# Fitting an antibody to a DUF1844 domain-containing protein

This site on a DUF1844 domain-containing protein posed a mixed chemical problem. Its helices and loops set greasy side chains beside polar and charged ones, so a binder had to cover nonpolar surface without stranding groups that need water or a partner. Every structure and binding outcome here was computed, not measured.

Target sequence: MPEEPKGGGGTEQAGEAGPADFSQFVLMLASAALIHLGALADPTGRGIEQDPEQARRTIDILTLLQAKTAGNLSPDEAALLERLLHDLRMRYLKAIGHLKGTPP

Starting antibody variable domains: VH: QVQLVQSGAEVKKPGSSVKVSCKSSGGSISNYAFSWVRQAPGQGLDWMGGIIPIYNAAAYAQKFQGRVTISADIFSNTAYMELNSLTSEDTAVYFCARQSNNYLFLGMAVWGQGTTVTVSS VL: QSALTQPPAVSGTPGQRVTISCSGSDSNIGVLFVNWYQQFPGTAPKLLIYSNNKRPSVVPDRFSGSKSGTSASLAISGLQSEDEAEYYCAAFDLDLVTVVFGGGTQLTVL

Predicted complex (target, then binder):
């Protein structure tokens, strides 16, 4: 009998297992994009090395998801996706302006 | 079962620094995000910052920016918080907490026992 | 001032239903998950509700969470004396790029 009981650590505390719902999936993608856009710092408080191309690919995926799910999202899911795309796009524009202005 | 075990209580002088450790049992810390939350006597919970170890990416509350460094050592399975330039207002219990996944959007499912830091003249 | 606003205290009698409110903004509760924590004196907080309305399996079903717009609510039905504790709401804030907590609500069971 292949049991699934991983006797470790507070399964009740880890009840947020996996990207089982759409909002958690979208937030996982948004987290990766935010990191690539320099929204978080390194441990010393300095900006993280940006990778706007990787962020743009993630934004494109979220845009595709928005189009493919049109009419099928709850109001909360639709509001989340719309707000995240707006925020990520604004941060992307700032990041590519920052990269163009970087001194040699 | 997963546990977060923090380093012991500390008594510090004003102007000094403290570094609190948070060792995780069960699973690699690179799979999770971690937060540091403090609570002054009789006060509420005050989020200091957090780290996503796999990305070496941290976020800091504005109140602590410049005085706090949050780090992680994947090899020792330990997260750290260092707070500099201590004053009596930093007297508090300091908690580490593990998020449910490797991003900061989710709840803090596992908490350490807390580390009391007392800053006295 | 906390980014999330909670009443400082609520009270009820055993068997009653009480609610604890949490008011935020469009950058946090309005678009992101709300979590609730229970804390007894001298102990670490405990995750009570996650992802707006989900319970860890060890949490009794008389605890429930909800959100509407930029506000969230924790409801406790069948109030028991052991529910006397401090309760905190929390959410990530997209503008600040941080977790924010409410100021806490002391629940007294009369």
């Amino acid at each position: 009998m292949p049991e699934e009981p991983k006797g470790g650590g507070g399964t009740e505390q880890a009840g947020e297992a996996g990207p089982a719902d759409f909002s958690q999936f979208v937030l996982m993608l948004a987290s990766a994009a935010l990191i690539h856009l320099g929204a978080l710092a390194d441990p010393t408080g300095r900006g993280i090395e940006q990778d706007p191309e990787q962020a743009r690919r993630t934004i494109d995926i979220l845009t595709l998801l928005q189009a493919k799910t049109a009419g099928n999202l709850s109001p909360d899911e639709a509001a989340l996706l719309e707000r995240l795309l707006h925020d990520l796009r604004m941060r992307y524009l700032k990041a590519i302006g920052h990269l163009k202005g970087t001194p040699p | 079962q997963v546990q977060l075990v923090q380093s012991g209580a500390e008594v510090k002088k004003p102007g000094s620094s403290v570094k609190v450790s948070c060792k995780s049992s069960g699973g690699s810390i690179s799979n999770y995000a971690f937060s540091w939350v403090r609570q002054a006597p009789g006060q509420g919970l005050d989020w200091m910052g957090g780290i996503i170890p796999i990305y070496n990416a941290a976020a800091y509350a504005q109140k602590f920016q410049g005085r706090v460094t949050i780090s992680a050592d994947i090899f020792s399975n330990t997260a750290y918080m260092e707070l500099n330039s201590l004053t009596s207002e930093d007297t508090a219990v300091y908690f580490c907490a593990r998020q449910s996944n490797n991003y900061l959007f989710l709840g803090m499912a596992v908490w350490g026992q807390g580390t009391t830091v007392t800053v006295s003249s | 001032q906390s980014a999330l606003t909670q009443p400082p205290a609520v009270s009820g009698t055993p068997g009653q239903r009480v609610t604890i409110s949490c008011s935020g903004s469009d950058s946090n509760i309005g678009v992101l998950f709300v979590n609730w924590y229970q804390q007894f004196p001298g102990t670490a907080p405990k995750l009570l509700i996650y992802s707006n309305n989900k319970r860890p399996s060890v949490v009794p079903d008389r605890f429930s969470g909800s959100k509407s717009g930029t506000s969230a609510s924790l409801a406790i039905s069948g109030l028991q004396s052991e529910d006397e504790a401090e309760y905190y709401c929390a959410a990530f804030d997209l503008d600040l790029v941080t977790v924010v907590f409410g100021g806490g609500t002391q629940l007294t069971v009369l």

Numbering runs sequentially along each chain, and antibody residues are marked heavy or light. Each mutant was compared with the parent sequence, the best design at that point.

## The central helix

Due to heavy Y103Q, the predicted interaction was severely undermined. The tyrosine, in CDR-H3, had rested against target M28 and S31; with glutamine, the antibody could not be placed reliably. A broad ring probably suited the methionine better than a flexible amide did. The parent sequence stayed.

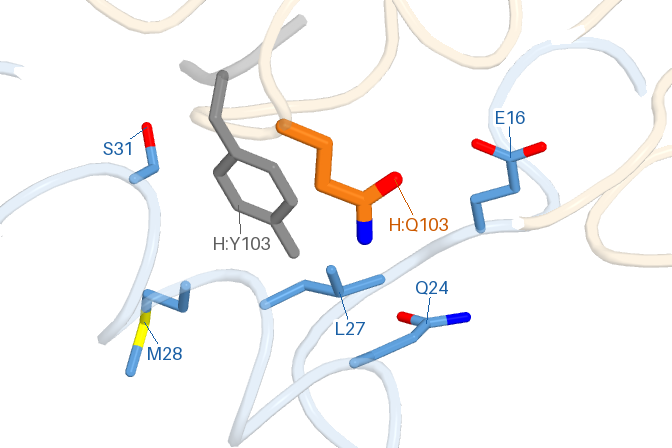
Heavy Y103Q is overlaid on the parent pose near target M28 and S31, with the old side chain gray, the new one orange and target residues blue. In every panel, a dashed line is a polar contact in that particular model; the text counts only contacts that most of the models share.

Consider heavy I52Y/light F33K. This pair badly hurt predicted binding and was dropped. Heavy I52 had only grazed target S31, I35 and L40, while light F33 had covered target S23, Q24 and L27. No dependable pose emerged. Burying lysine's charge or accommodating tyrosine's bulk could each have been costly.

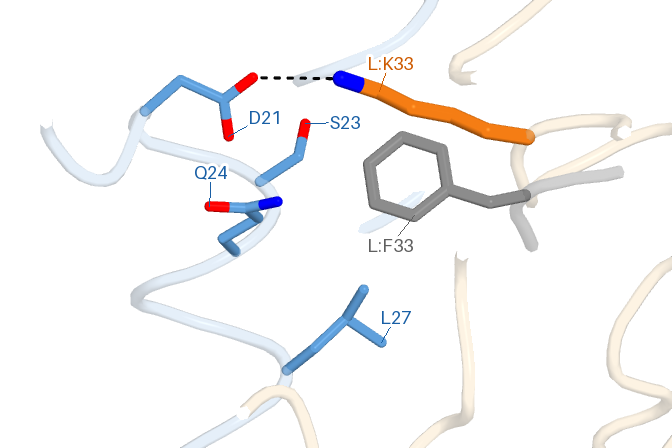
Light F33K is shown with target D21, S23, Q24 and L27.

## The arginine-bearing helix and the loop around target P43

Light L94S, within CDR-L3, strongly disfavored modelled binding and was not kept. Leucine had leaned on target L84 while its backbone hydrogen-bonded to target R91. The mutant had no trustworthy pose. Since serine retains those backbone groups, the likelier loss was nonpolar contact.

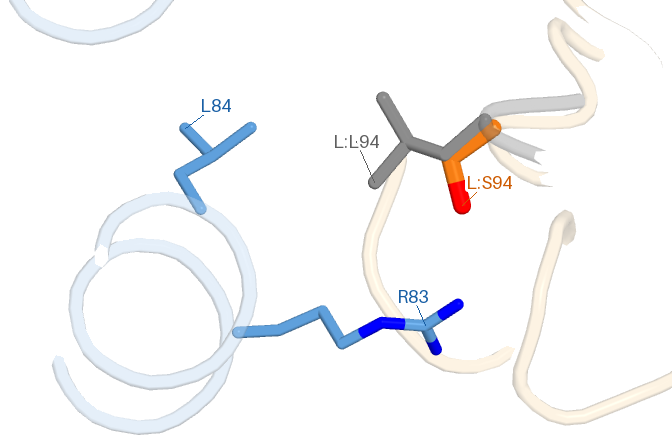
Light L94S is overlaid on the parent pose beside target R83 and L84.

With heavy A58T/light L32Y, the computed interaction was greatly weakened, and the parent sequence stood. Heavy A58 had bonded backbone to backbone with target A41, and light L32 had touched target L27. Both replacements added bulk and a hydroxyl, but the complex was too uncertain to show which mattered.

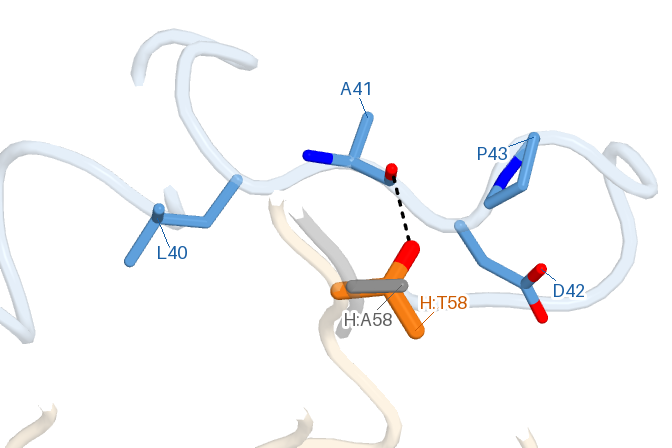
Heavy A58T is shown beside target L40, A41, D42 and P43.

Take light D26R/F33I, both in CDR-L1. They sharply reduced predicted binding and were discarded. The backbone of light D26 had hydrogen-bonded to target R83, so an arginine there may have met repulsion. Isoleucine also removed the flat ring lying over target S23, Q24 and L27. Without a reliable pose, neither explanation could be singled out.

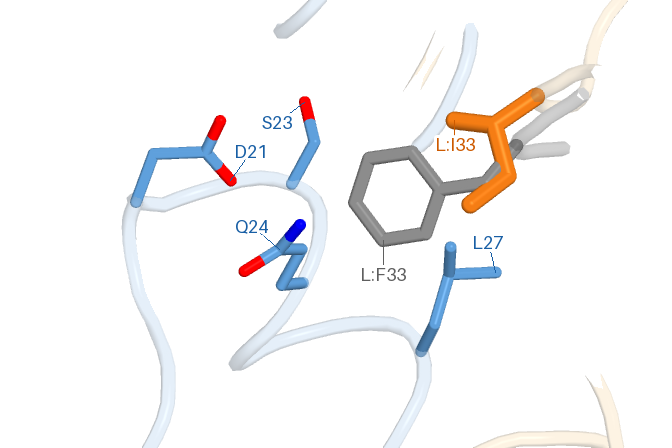
Light F33I is shown with target D21, S23, Q24 and L27.

Light L32I/D95P, within CDR-L1 and CDR-L3, favored predicted binding, and this mutant became the parent sequence. Light L32 had sat against target L27, whereas isoleucine only brushed target L27 and L80. Light D95 had formed a salt bridge with target R83 but lay near the negative target D87. Proline gave up both the attraction and the repulsion, and its backbone accepted a hydrogen bond from target R91.

The antibody also shifted. Heavy Y55 reached target I48, and heavy N56 hydrogen-bonded to target D42 and T44. Heavy Y60 lost its bond to the target P43 backbone, and heavy F105 left target L27 and S31. Charge relief or a stiffer loop may have helped, but neither change was tested alone.

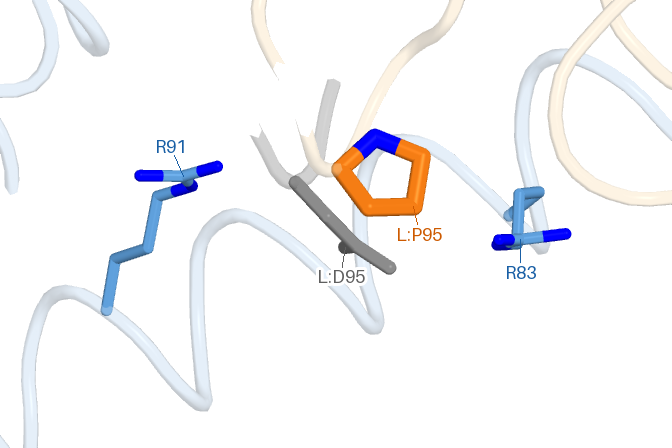
Light D95P is shown with target R83 and R91.

## The heavy-chain loops

Due to heavy Y103P, the modelled interaction was much weaker, and the change was rejected. Tyrosine had lain against target M28; proline merely skimmed target S31. The pose moved, letting light S51 hydrogen-bond to target Q24, but that apparently could not compensate for losing the ring and constraining the backbone.

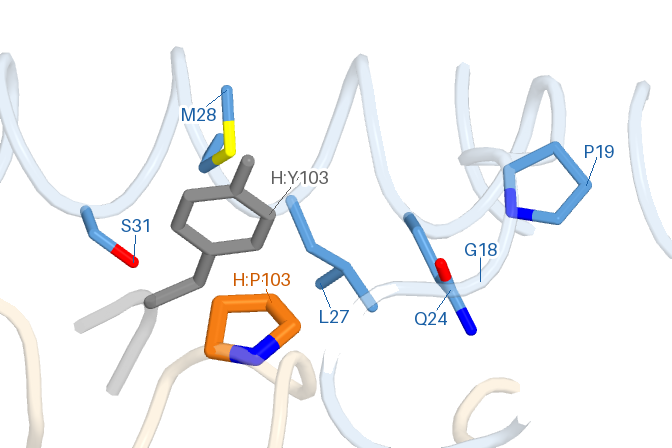
Heavy Y103P is shown near target Q24, L27, M28 and S31.

Now consider heavy A57T/S100I. The pair greatly harmed predicted binding and was set aside. Heavy A57 had nestled against target I35 and L40, while heavy S100 lightly touched target G15, E16 and A17. No credible pose remained. Both replacements branch close to the backbone, so either might have crowded a space suited to a small residue.

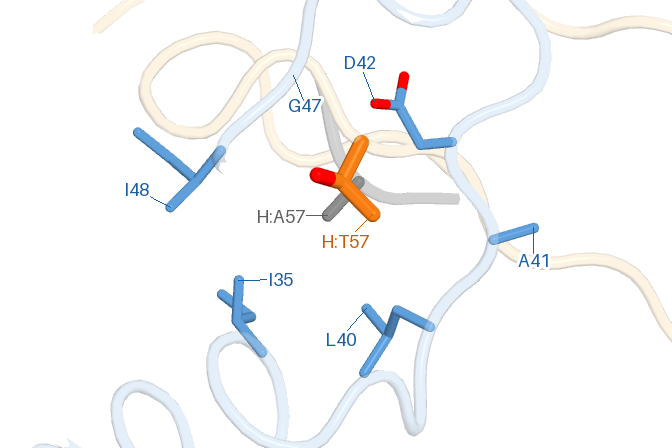
Heavy A57T is overlaid on the parent pose near target I35, L40 and I48.

## The rim and the CDR3 loops

Light S27F, within CDR-L1, strongly disfavored computed binding and was not retained. Serine had made only glancing contact with target R83, and the mutant could not be positioned with confidence. So slight a contact did not explain so large a loss.

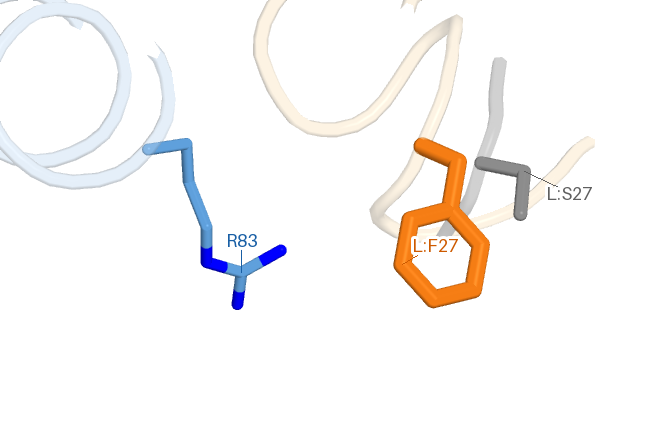
Light S27F is shown beside target R83.

With heavy A109D/light L94Y, the predicted interaction was badly undermined, leaving the parent sequence in place. Heavy A109 had skirted target G10, T11, A14 and G15, and light L94 had fitted against target R83, L84 and D87. The mutant's placement was unresolved. An unpaired charge or an oversized ring could have been responsible.

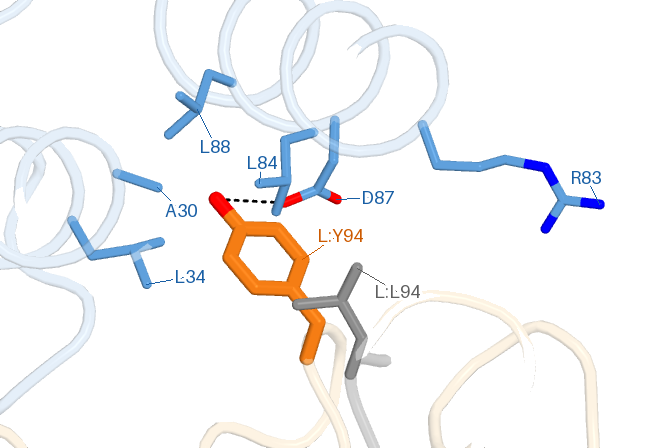
Light L94Y is shown among target L34, R83, L84 and D87.

Turn to heavy L104G/light I32L. These changes severely hurt modelled binding, gave no dependable pose and were dropped. Heavy L104 had covered target S31 and L34, while light I32 scarcely reached target L27 and L80. Glycine was the likelier culprit, since it removed a nonpolar side chain whereas the light change only restored the starting leucine, but the pair could not establish that.

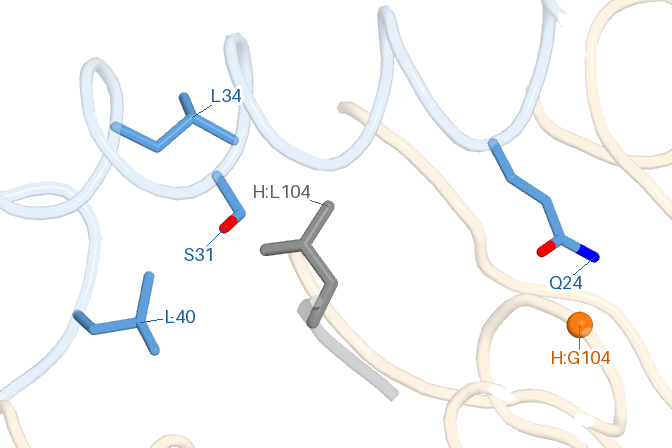
Heavy L104G is overlaid on the parent pose near target S31, L34 and L40.

Heavy Y103E, within CDR-H3, strongly disfavored predicted binding and was rejected. The ring that had met target M28 was gone, and no reliable arrangement emerged. Glutamine, proline and glutamate had now all fared poorly here, suggesting that the shared problem was the missing tyrosine.

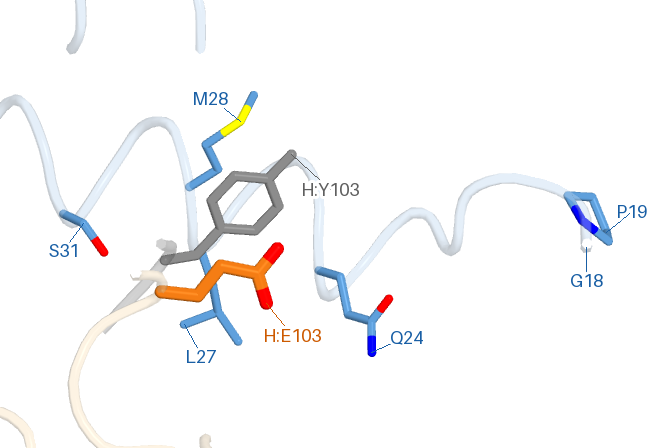
Heavy Y103E is shown near target Q24, L27, M28 and S31.

Due to light L94D/V97Y, the computed interaction was far weaker, and the parent sequence remained. Light L94 had contacted target R83, L84 and D87, and light V97 had touched target L40. Aspartate may have repelled target D87 while sacrificing nonpolar contact, or tyrosine may have overfilled valine's space. The pose was too uncertain to tell.

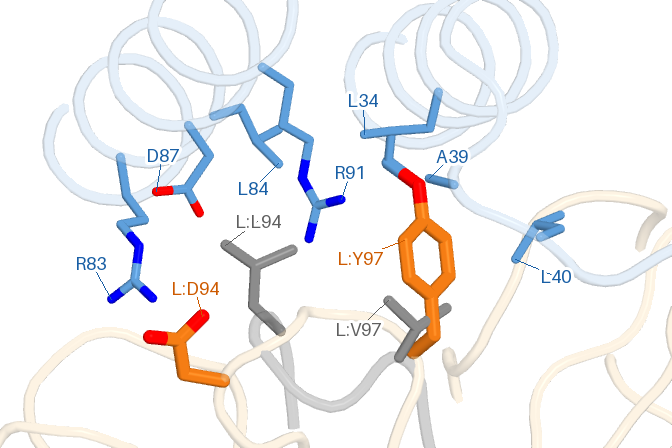
Light L94D/V97Y is shown with target L40, R83, L84, D87 and R91.

## The CDR-H2 backbone and the flanks of CDR-H3

Take heavy A58T/S100T. The pair greatly hurt predicted binding and was not kept. Heavy A58 had bonded to the target A41 backbone and touched target P43; threonine hydrogen-bonded to the backbones of target L40 and A41. Heavy T100, like serine, only grazed target G15, E16 and A17.

Elsewhere, heavy Y60 settled against target P43, heavy F105 replaced heavy L106 on target L27, and heavy N56 lost its bond to target T44. These exchanges did not clearly explain the loss, a reminder that new hydrogen bonds need not improve a design.

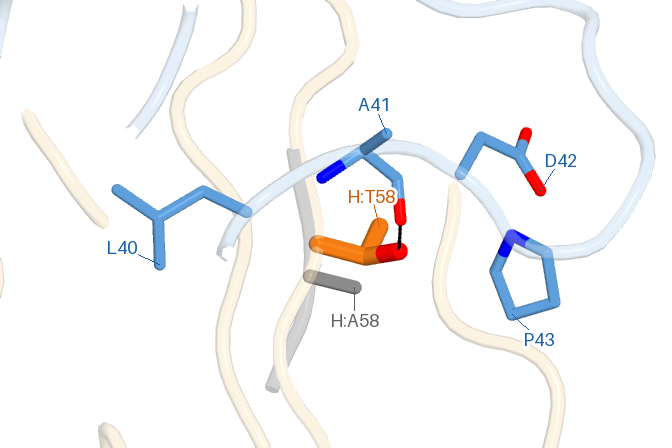
Heavy A58T is shown with target L40, A41, D42 and P43.

Heavy L106Q, within CDR-H3, favored predicted binding and was carried forward. Leucine had rested on target L27, whereas glutamine hydrogen-bonded to target Q24. An amide both donates and accepts hydrogen bonds, which plausibly suited this polar neighbor.

The pose shifted too, so the benefit may not have been purely local. Heavy Y60 regained its bond to the target P43 backbone, and heavy T69 and S71 closed against that proline. Heavy Y55 left target I48, and heavy N56 lost its bonds to target D42 and T44.

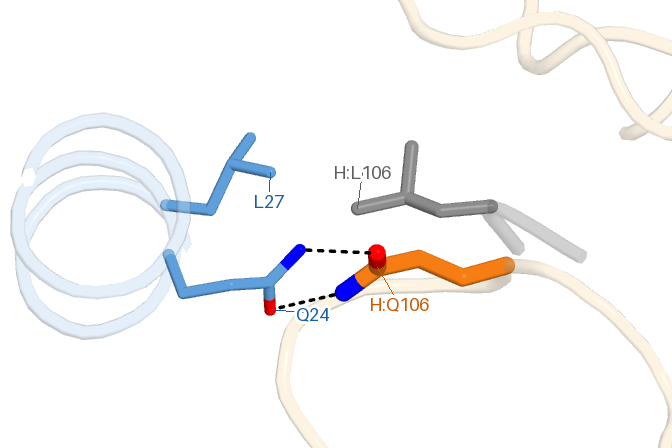
Heavy L106Q is shown with target Q24 and L27.

## The whole interface

The best design carried heavy L106Q and light L32I/D95P. It had a confidently modelled interface and was predicted to bind far better than the starting antibody.

Its sequence: VH: QVQLVQSGAEVKKPGSSVKVSCKSSGGSISNYAFSWVRQAPGQGLDWMGGIIPIYNAAAYAQKFQGRVTISADIFSNTAYMELNSLTSEDTAVYFCARQSNNYLFQGMAVWGQGTTVTVSS VL: QSALTQPPAVSGTPGQRVTISCSGSDSNIGVIFVNWYQQFPGTAPKLLIYSNNKRPSVVPDRFSGSKSGTSASLAISGLQSEDEAEYYCAAFDLPLVTVVFGGGTQLTVL

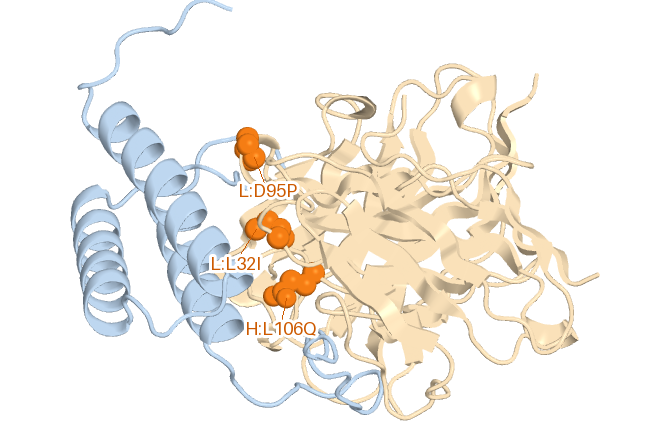
The whole complex is shown with the target pale blue, the antibody pale orange and the side chains changed by heavy L106Q and light L32I/D95P as orange spheres.

The predictions favored nonpolar cover for the target's helices, with polar partners alongside. Single changes gave the clearest evidence: tyrosine at heavy 103 against target M28, leucine at light 94 against target L84, and glutamine at heavy 106 facing target Q24. They also favored serine over phenylalanine at light 27.

Paired changes gave more tentative support to an aromatic light F33 over target L27, aliphatic heavy L104 and light V97 against target L34 and L40 respectively, and light I32 together with light P95, whose backbone met target R91. Small residues were preferred at heavy 57, 58 and 100, along the target's loops. The predictions argued against stripping or charging the main nonpolar contacts, and against adding bulk where small residues approached the target's backbone.